# Design review: an antibody Fv against a NifU C-terminal domain protein

Target, a NIF system FeS cluster assembly NifU C-terminal domain-containing protein: MFDQVQEVIGKLRPFLLRDGGDVELVDVDDEGIVLLRLKGACGNCPSSAITLKAGIERALVAEVPGVREVEQIF

Starting Fv: VH: QVQLVQSGAEVKKPGASVKVSCKAFGYTFTDYIMHWVRQAPGQGLEWVGWISPNVGNTNYAQKFQGRVTMTRDTSISTAYMELSRLRSDDTAVYYCARDSILPPNLEIWGQGTMVTVSS VL: DIQMTQSPSSVSASVGDRVTIACRASESVLKLLNWYQQRPGKAPQLLIYAADKLQSGVPSRFSGSGSGTDFTLTINSLQPEDFATYYCQQSYSTPDTFGGGTKLEIK

Computed backbone of the complex, before any changes:
Amino acid sequence: MFDQVQEVIGKLRPFLLRDGGDVELVDVDDEGIVLLRLKGACGNCPSSAITLKAGIERALVAEVPGVREVEQIF
Amino acid sequence: QVQLVQSGAEVKKPGASVKVSCKAFGYTFTDYIMHWVRQAPGQGLEWVGWISPNVGNTNYAQKFQGRVTMTRDTSISTAYMELSRLRSDDTAVYYCARDSILPPNLEIWGQGTMVTVSS
Amino acid sequence: DIQMTQSPSSVSASVGDRVTIACRASESVLKLLNWYQQRPGKAPQLLIYAADKLQSGVPSRFSGSGSGTDFTLTINSLQPEDFATYYCQQSYSTPDTFGGGTKLEIK
């Protein structure tokens, strides 16, 4: 699961880089919880980070079987 | 020049099925989620579901579960929506729309496909 | 499912007027709320995404605001081409439900 999540994250990075941000995959647990760290401009504004986390979560749920939700850390 | 081009209008009888196509141009088809949205004459927009063209995963609105099937052919950058056991209240324009993902919104829409179900 | 309620269902206004359209979600959608314009006989077009961000190419007379459950679309200095139906949509939780629409008629 970690490698599949990492591959999808790699496809999403260009969208984040366009806006001055980036993302780091921290962990994927056995229950399908994905732990991310948002970086740069994306990590500097809590409301923007929450919105981007929701978008990343939708993409991961759509693309990786077994992903249930995304949580961010700072 | 990103665009979505849909198949032509369809006239069907009750009980039949219809399959609408949506061909993507100007972007990497497998990088974005594709939604289907319908609109009955004089009515609002109704979300039907989405498909991931990359892996083929789908999510359908509950009212369409069991009657709708979304598929894709990545070799020709085309998404499909098939609706079975048609009835008169399925008469609508059916749109495909590309999800921008970050943040999620329907930035690019197809021109729509009119499906008419009449006895 | 998150239900989206738009008000008013229709409004009649004159060129140059300011028009405000409301959208309410049955539960919080954070700022994941989009606005679309649909001119008669045309596909919808994105106006506003993430509650308050203007899509490229959309005139600055359009603006959005809100967070959580209550959102507004404002059109300042209404133009003849703004005659259309407007839809909100939440994109927080699948299914991505739409509001019932607001038909804007130009006097």
């Amino acid at each position: 699961m970690f490698d599949q999540v990492q591959e999808v994250i790699g496809k999403l990075r260009p969208f984040l880089l366009r806006d001055g941000g980036d993302v780091e995959l921290v962990d994927v647990d056995d229950e399908g919880i994905v732990l991310l760290r948002l970086k740069g401009a994306c990590g500097n504004c809590p409301s923007s980070a929450i919105t981007l986390k929701a978008g990343i979560e939708r993409a991961l749920v759509a693309e990786v079987p077994g992903v249930r939700e995304v949580e961010q850390i700072f | 020049q990103v665009q979505l081009v849909q198949s032509g209008a369809e006239v069907k009888k009750p009980g039949a099925s219809v399959k609408v196509s949506c061909k993507a141009f100007g972007y990497t088809f497998t990088d974005y989620i594709m939604h289907w949205v319908r609109q009955a004459p004089g009515q609002g927009l109704e979300w039907v579901g989405w498909i991931s063209p990359n892996v083929g995963n789908t999510n359908y609105a509950q009212k369409f579960q069991g009657r709708v099937t979304m598929t894709r052919d990545t070799s020709i950058s085309t998404a499909y929506m098939e609706l079975s056991r048609l009835r008169s209240d399925d008469t609508a324009v059916y749109y495909c729309a590309r999800d921008s993902i970050l943040p999620p919104n329907l930035e690019i829409w197809g021109q729509g496909t009119m499906v008419t179900v009449s006895s | 499912d998150i239900q989206m309620t738009q008000s008013p269902s229709s409004v009649s206004a004159s060129v140059g007027d300011r028009v405000t359209i409301a959208c309410r979600a049955s539960e919080s959608v954070l700022k994941l709320l989009n606005w679309y314009q649909q001119r008669p006989g045309k596909a919808p077009q994105l106006l506003i995404y993430a509650a308050d961000k203007l899509q490229s190419g959309v005139p600055s007379r359009f603006s959005g605001s809100g967070s959580g459950t209550d959102f507004t679309l404002t059109i300042n200095s209404l133009q003849p081409e703004d005659f259309a139906t407007y839809y909100c949509q939440q994109s927080y939780s699948t299914p991505d439900t739409f509001g019932g629409g607001t038909k804007l008629e130009i006097k």

The site was a helical surface, with a hydrophobic patch around Leu12, Phe15, Leu16 and Leu52 and a stretch from Ile50 to Glu63 that included Arg58. In the starting model, VH Leu102 lay against the patch, VH Asp99 and VL Asp96 formed salt bridges with Arg58, CDR-H2 covered Ala62 and Glu63, and CDR-L1 met Ile50, Thr51 and Ala54.

All structures and binding outcomes here were computed, not measured. Binder residues are marked VH or VL and numbered sequentially along each chain; unmarked residues belong to the target. Each candidate was built on and compared with the template, the best design up to that point.

## CDR-L1 and the contacts at Phe15 and Arg58

The first candidate carried VL K31V in CDR-L1, where the lysine had only grazed Thr51. The substitution was predicted to leave the Fv binding more tightly, and this candidate became the template. The valine lightly touched Ser47, Ile50 and Thr51. Elsewhere, VH Ile33 gained packing on Arg58, VH Asn54 on Glu63 and VH Ile101 on Gly55, while VH Ser52 lost its hydrogen bond to Glu63 and VH Leu102 left Ile56. A short nonpolar side chain may have suited the surface near Ile50 better than a long charged one.

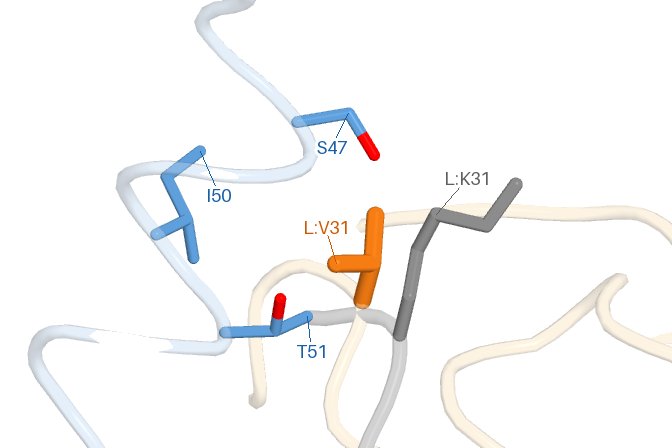
VL K31V beside Ser47, Ile50 and Thr51, with the old side chain gray, the new one orange and target residues blue. Only one of the repeated predictions is pictured each time, with dashes for its possible hydrogen bonds; a bond that most other predictions lack is treated as absent in the text.

Next came VH Y32A with VH D99I, replacing a CDR-H1 tyrosine that brushed Phe15 and the CDR-H3 aspartate paired with Arg58. Together they greatly weakened predicted binding. The complex could not be modelled reliably. Loss of the salt bridge was a plausible cause, although the effects of the two substitutions could not be separated.

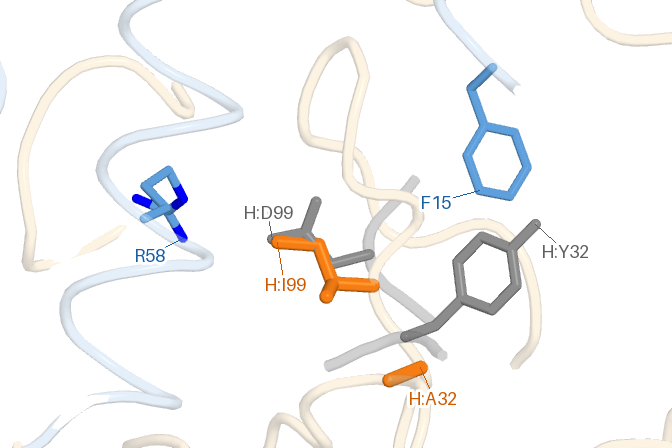
VH Y32A and VH D99I, shown with Phe15 and Arg58.

VL L32W replaced the CDR-L1 leucine that rested on Thr51 and Ala54. For this candidate, computed binding was much lower. No dependable pose emerged, perhaps because the indole was too large for the space against the helix.

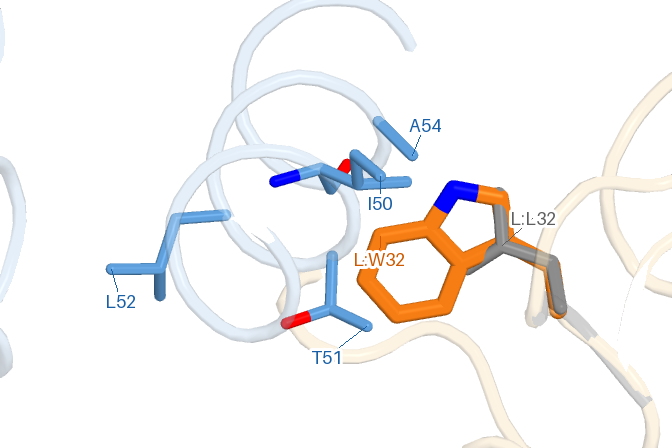
VL L32W laid onto the template's pose, with Ile50, Thr51, Leu52 and Ala54.

## Around Glu63 and Arg58

In CDR-H2, VH V55R replaced a valine packed against Glu63. The change hurt predicted binding. The arginine kept that packing and hydrogen-bonded to the Glu63 backbone, and VH Ser52 regained its bond to the same residue. No salt bridge formed, however, so the added bonds may not have repaid the cost of ordering a long, charged side chain.

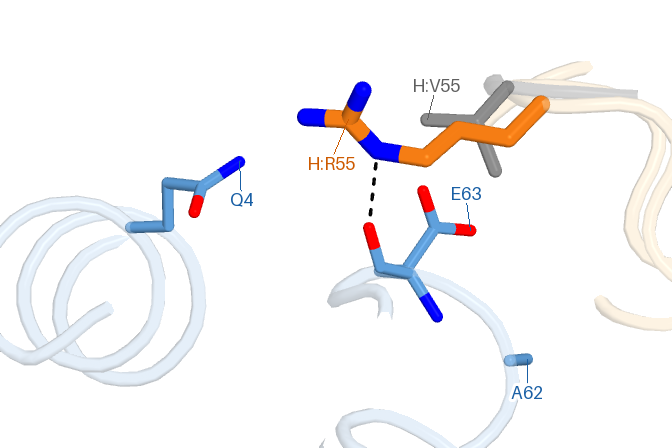
VH V55R near Gln4, Ala62 and Glu63.

VL D96Q put a neutral amide in place of the CDR-L3 aspartate that bridged to Arg58. The expected effect was far weaker binding. The Fv could no longer be placed with confidence, which suggested that polarity alone could not stand in for the negative charge.

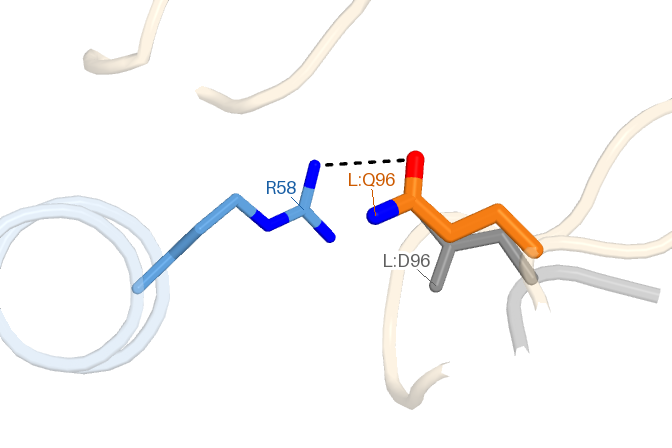
VL D96Q beside Arg58.

VH D99H altered the heavy chain's salt-bridge partner for Arg58. According to the prediction, it left the Fv binding less tightly. The histidine packed on Arg58 without an ion pair. VH Ile101 shifted from Gly55 to Phe15, VH Ile33 came off Arg58, and VH Leu102 came off Leu12. Contact with the arginine was apparently a poor substitute for matching its charge.

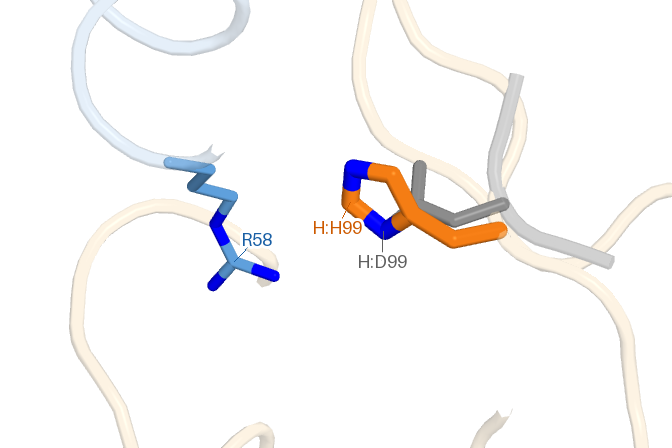
VH D99H beside Arg58.

VH W50E replaced a CDR-H2 tryptophan that had touched Ala62 in the starting model but made no consistent target contact in the template. It sharply weakened computed binding. There was no reliable pose, and direct contacts did not explain the loss. A charge at this position may have disturbed the packing that supported the loops.

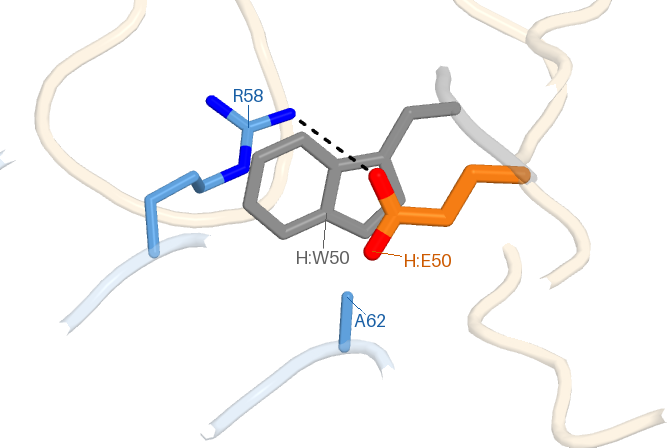
VH W50E with Arg58 and Ala62.

In CDR-L3, VL T94E replaced a threonine at the fringe of Arg58. Predicted binding was lower for this candidate, even though the glutamate formed its own salt bridge to Arg58. With VH Asp99 and VL Asp96 already there, a further acid may have cost more in repulsion and desolvation than it returned.

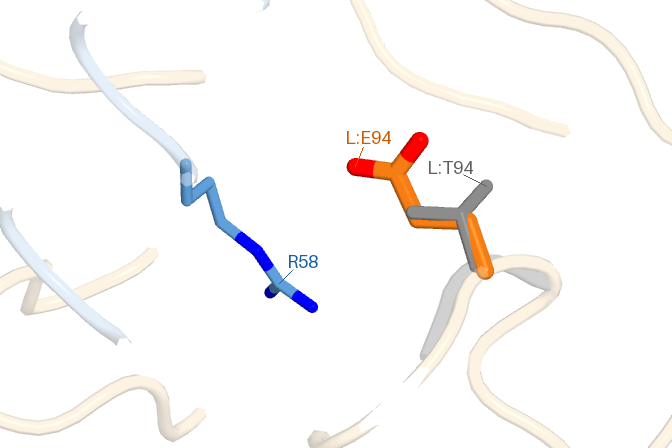
VL T94E beside Arg58.

VH V55Y exchanged the valine on Glu63 for an aromatic residue. The change hurt modelled binding. The tyrosine packed on Glu63 and hydrogen-bonded to Glu7, while VH Ser52 regained its bond to Glu63 and VH Leu102 its contact with Ile56. Against that, VH Asn54 lost its hold on Glu63 and VH Ile33 left Arg58. Taken with the arginine result, this suggested that large side chains fitted poorly here.

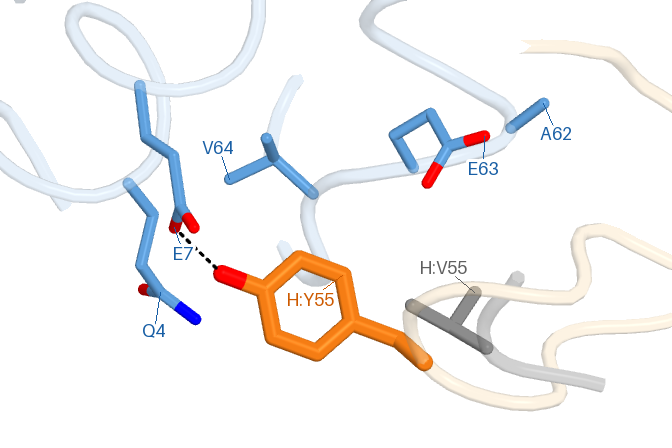
VH V55Y among Gln4, Glu7, Ala62, Glu63 and Val64.

## CDR-H3 and its neighbours along the helix

VH P104V replaced the CDR-H3 proline that sat on Ala54, Gly55 and Arg58. The predicted effect was stronger binding, and the substitution joined VL K31V in the template. The valine packed on Ala54 and Arg58, and VL Val31 and VL Leu32 settled onto Ile50. VH Pro103 lost contact with Thr51, and the backbone hydrogen bond from VL Ser91 to Arg58 disappeared. Removing the proline's constraint may have let the light chain sit closer to Ile50.

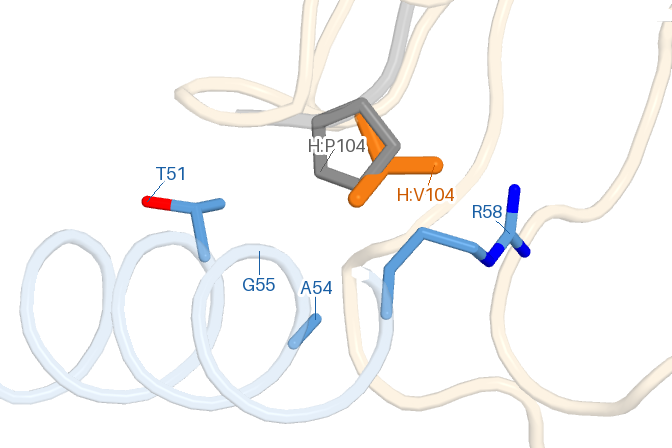
VH P104V with Thr51, Ala54, Gly55 and Arg58.

VH D99Y put a tyrosine where the aspartate paired with Arg58. The Fv was predicted to bind much less tightly, and no trustworthy pose was found. As with the other replacements at this position, the missing charge was the likely problem, possibly compounded by bulk.

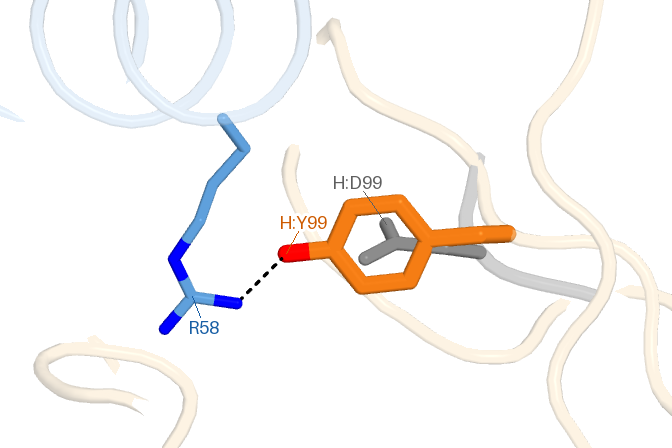
VH D99Y beside Arg58.

In CDR-H2, VH N54K replaced an asparagine that packed on Glu63 and hydrogen-bonded to it. The substitution weakened predicted binding. The lysine kept the packing, lost the hydrogen bond and came close to Lys11, where repulsion probably added to the penalty.

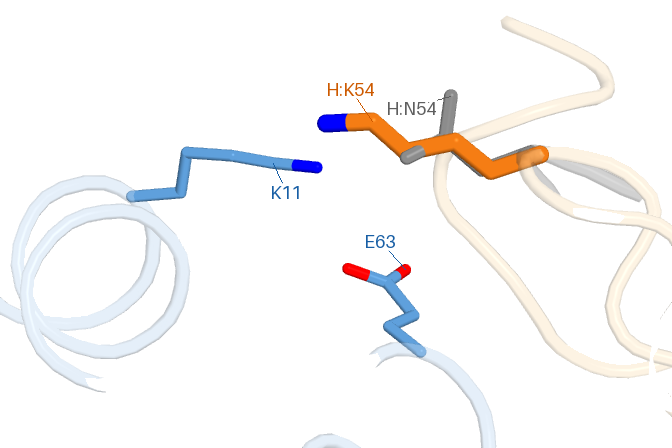
VH N54K with Lys11 and Glu63.

VH I101H changed the CDR-H3 isoleucine lying over Gly55. For this candidate, computed binding was far lower. The histidine packed on Ala59 instead. Glycine leaves a shallow hollow in a helix surface, which a branched aliphatic group may have filled better than a polar ring.

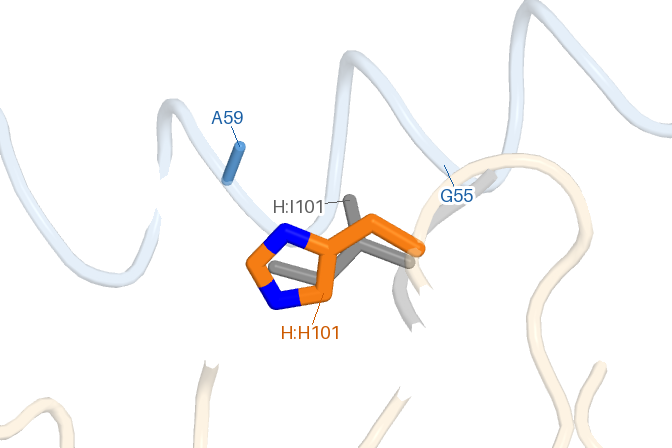
VH I101H with Gly55 and Ala59.

Another candidate combined VH I101N, at the same Gly55 contact, with VL S91D, at a CDR-L3 serine that just reached Arg58. The pair badly hurt predicted binding. The asparagine only skimmed Gly55, while VL Asp91 made a backbone hydrogen bond to Arg58 but no salt bridge. Lost hydrophobic packing, excess acid near the arginine, or both could have been responsible.

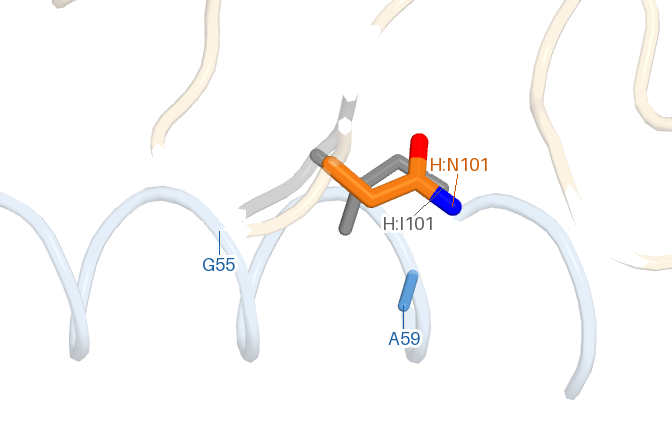
VH I101N with Gly55 and Ala59.

## The surface around Ala62

VH I33L and VL S91V were made together, replacing a CDR-H1 isoleucine packed on Arg58 and Ala62 and the serine at the edge of Arg58. The expected effect was stronger binding, and both entered the template. Each new residue kept its predecessor's contacts, while VH Leu102 gained packing on Leu16 and VL Leu32 lost it on Thr51. A subtly better fit was possible, but the contacts gave no clear explanation, and neither substitution could be credited alone.

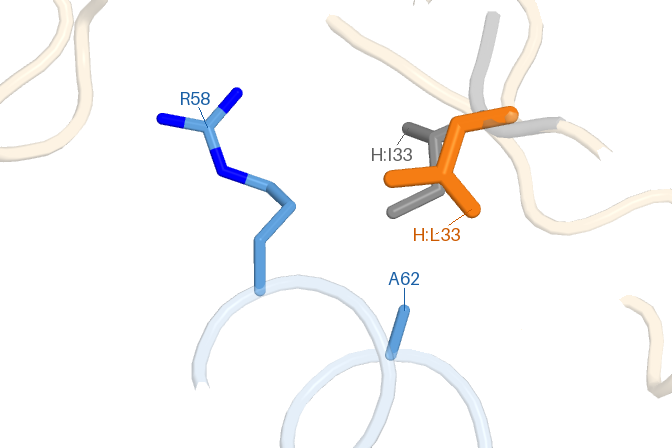
VH I33L with Arg58 and Ala62.

VH N57F removed the CDR-H2 asparagine that hydrogen-bonded to the Ala62 backbone. It was predicted to leave the Fv binding about as tightly, and the template was kept. The ring packed on Ala62, Glu63 and Pro65, which may have roughly offset the lost bond.

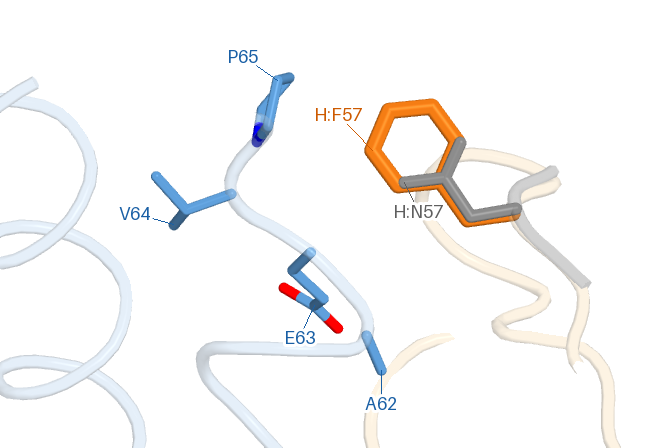
VH N57F with Ala62, Glu63, Val64 and Pro65.

VH W50L replaced the CDR-H2 tryptophan, which in this template packed on Ala62. It left computed binding essentially unchanged and was not carried forward. The leucine made only glancing contact with Arg58, and VH Ser52 gained packing on Glu63. Set beside the glutamate result on an earlier template, this suggested that hydrophobic character mattered more here than the indole itself.

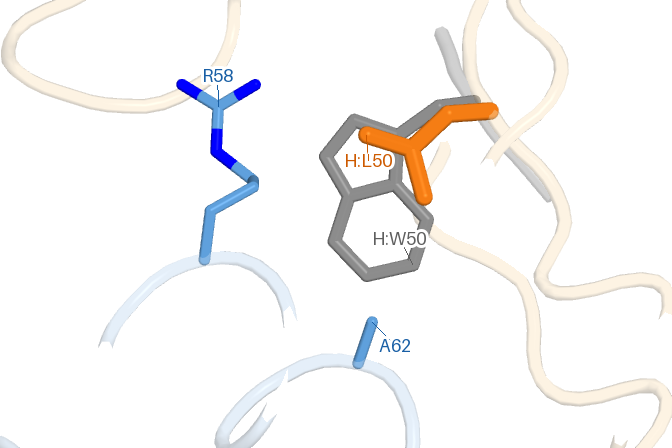
VH W50L with Arg58 and Ala62.

## The interface as a whole

The best design carried VH I33L, VH P104V, VL K31V and VL S91V: VH: QVQLVQSGAEVKKPGASVKVSCKAFGYTFTDYLMHWVRQAPGQGLEWVGWISPNVGNTNYAQKFQGRVTMTRDTSISTAYMELSRLRSDDTAVYYCARDSILPVNLEIWGQGTMVTVSS VL: DIQMTQSPSSVSASVGDRVTIACRASESVLVLLNWYQQRPGKAPQLLIYAADKLQSGVPSRFSGSGSGTDFTLTINSLQPEDFATYYCQQVYSTPDTFGGGTKLEIK

Its predicted binding was far better than that of the starting Fv, and its interface was modelled with moderate confidence.

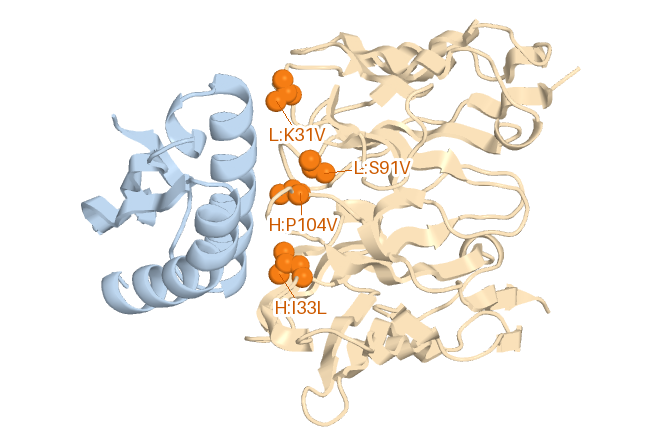
The final complex, with the target pale blue, the binder pale orange and side chains that differ from the start as orange spheres.

The predictions favored a binder that held Arg58 with aspartates at VH 99 and VL 96 and surrounded it with medium-sized aliphatic side chains. VH Leu33 and VH Val104 packed on the arginine, VH Ile101 covered Gly55, and VL Leu30, Val31 and Leu32 gathered around Ile50. VH Leu102 occupied the hydrophobic patch, though it was never varied. At Glu63, the preferred residues were asparagine at VH 54 and a compact valine at VH 55. There was more latitude at VH 57, which accepted asparagine or phenylalanine, and at VH 50, which accepted tryptophan or leucine.

The predictions went against replacing either aspartate, adding an acid at VL 94 or VH 50, placing a positive charge near Lys11, making VH 101 polar, and putting bulky residues at VL 32 or VH 55. An added hydrogen bond or salt bridge did not by itself signal a gain: every candidate with better predicted binding had introduced only valine or leucine.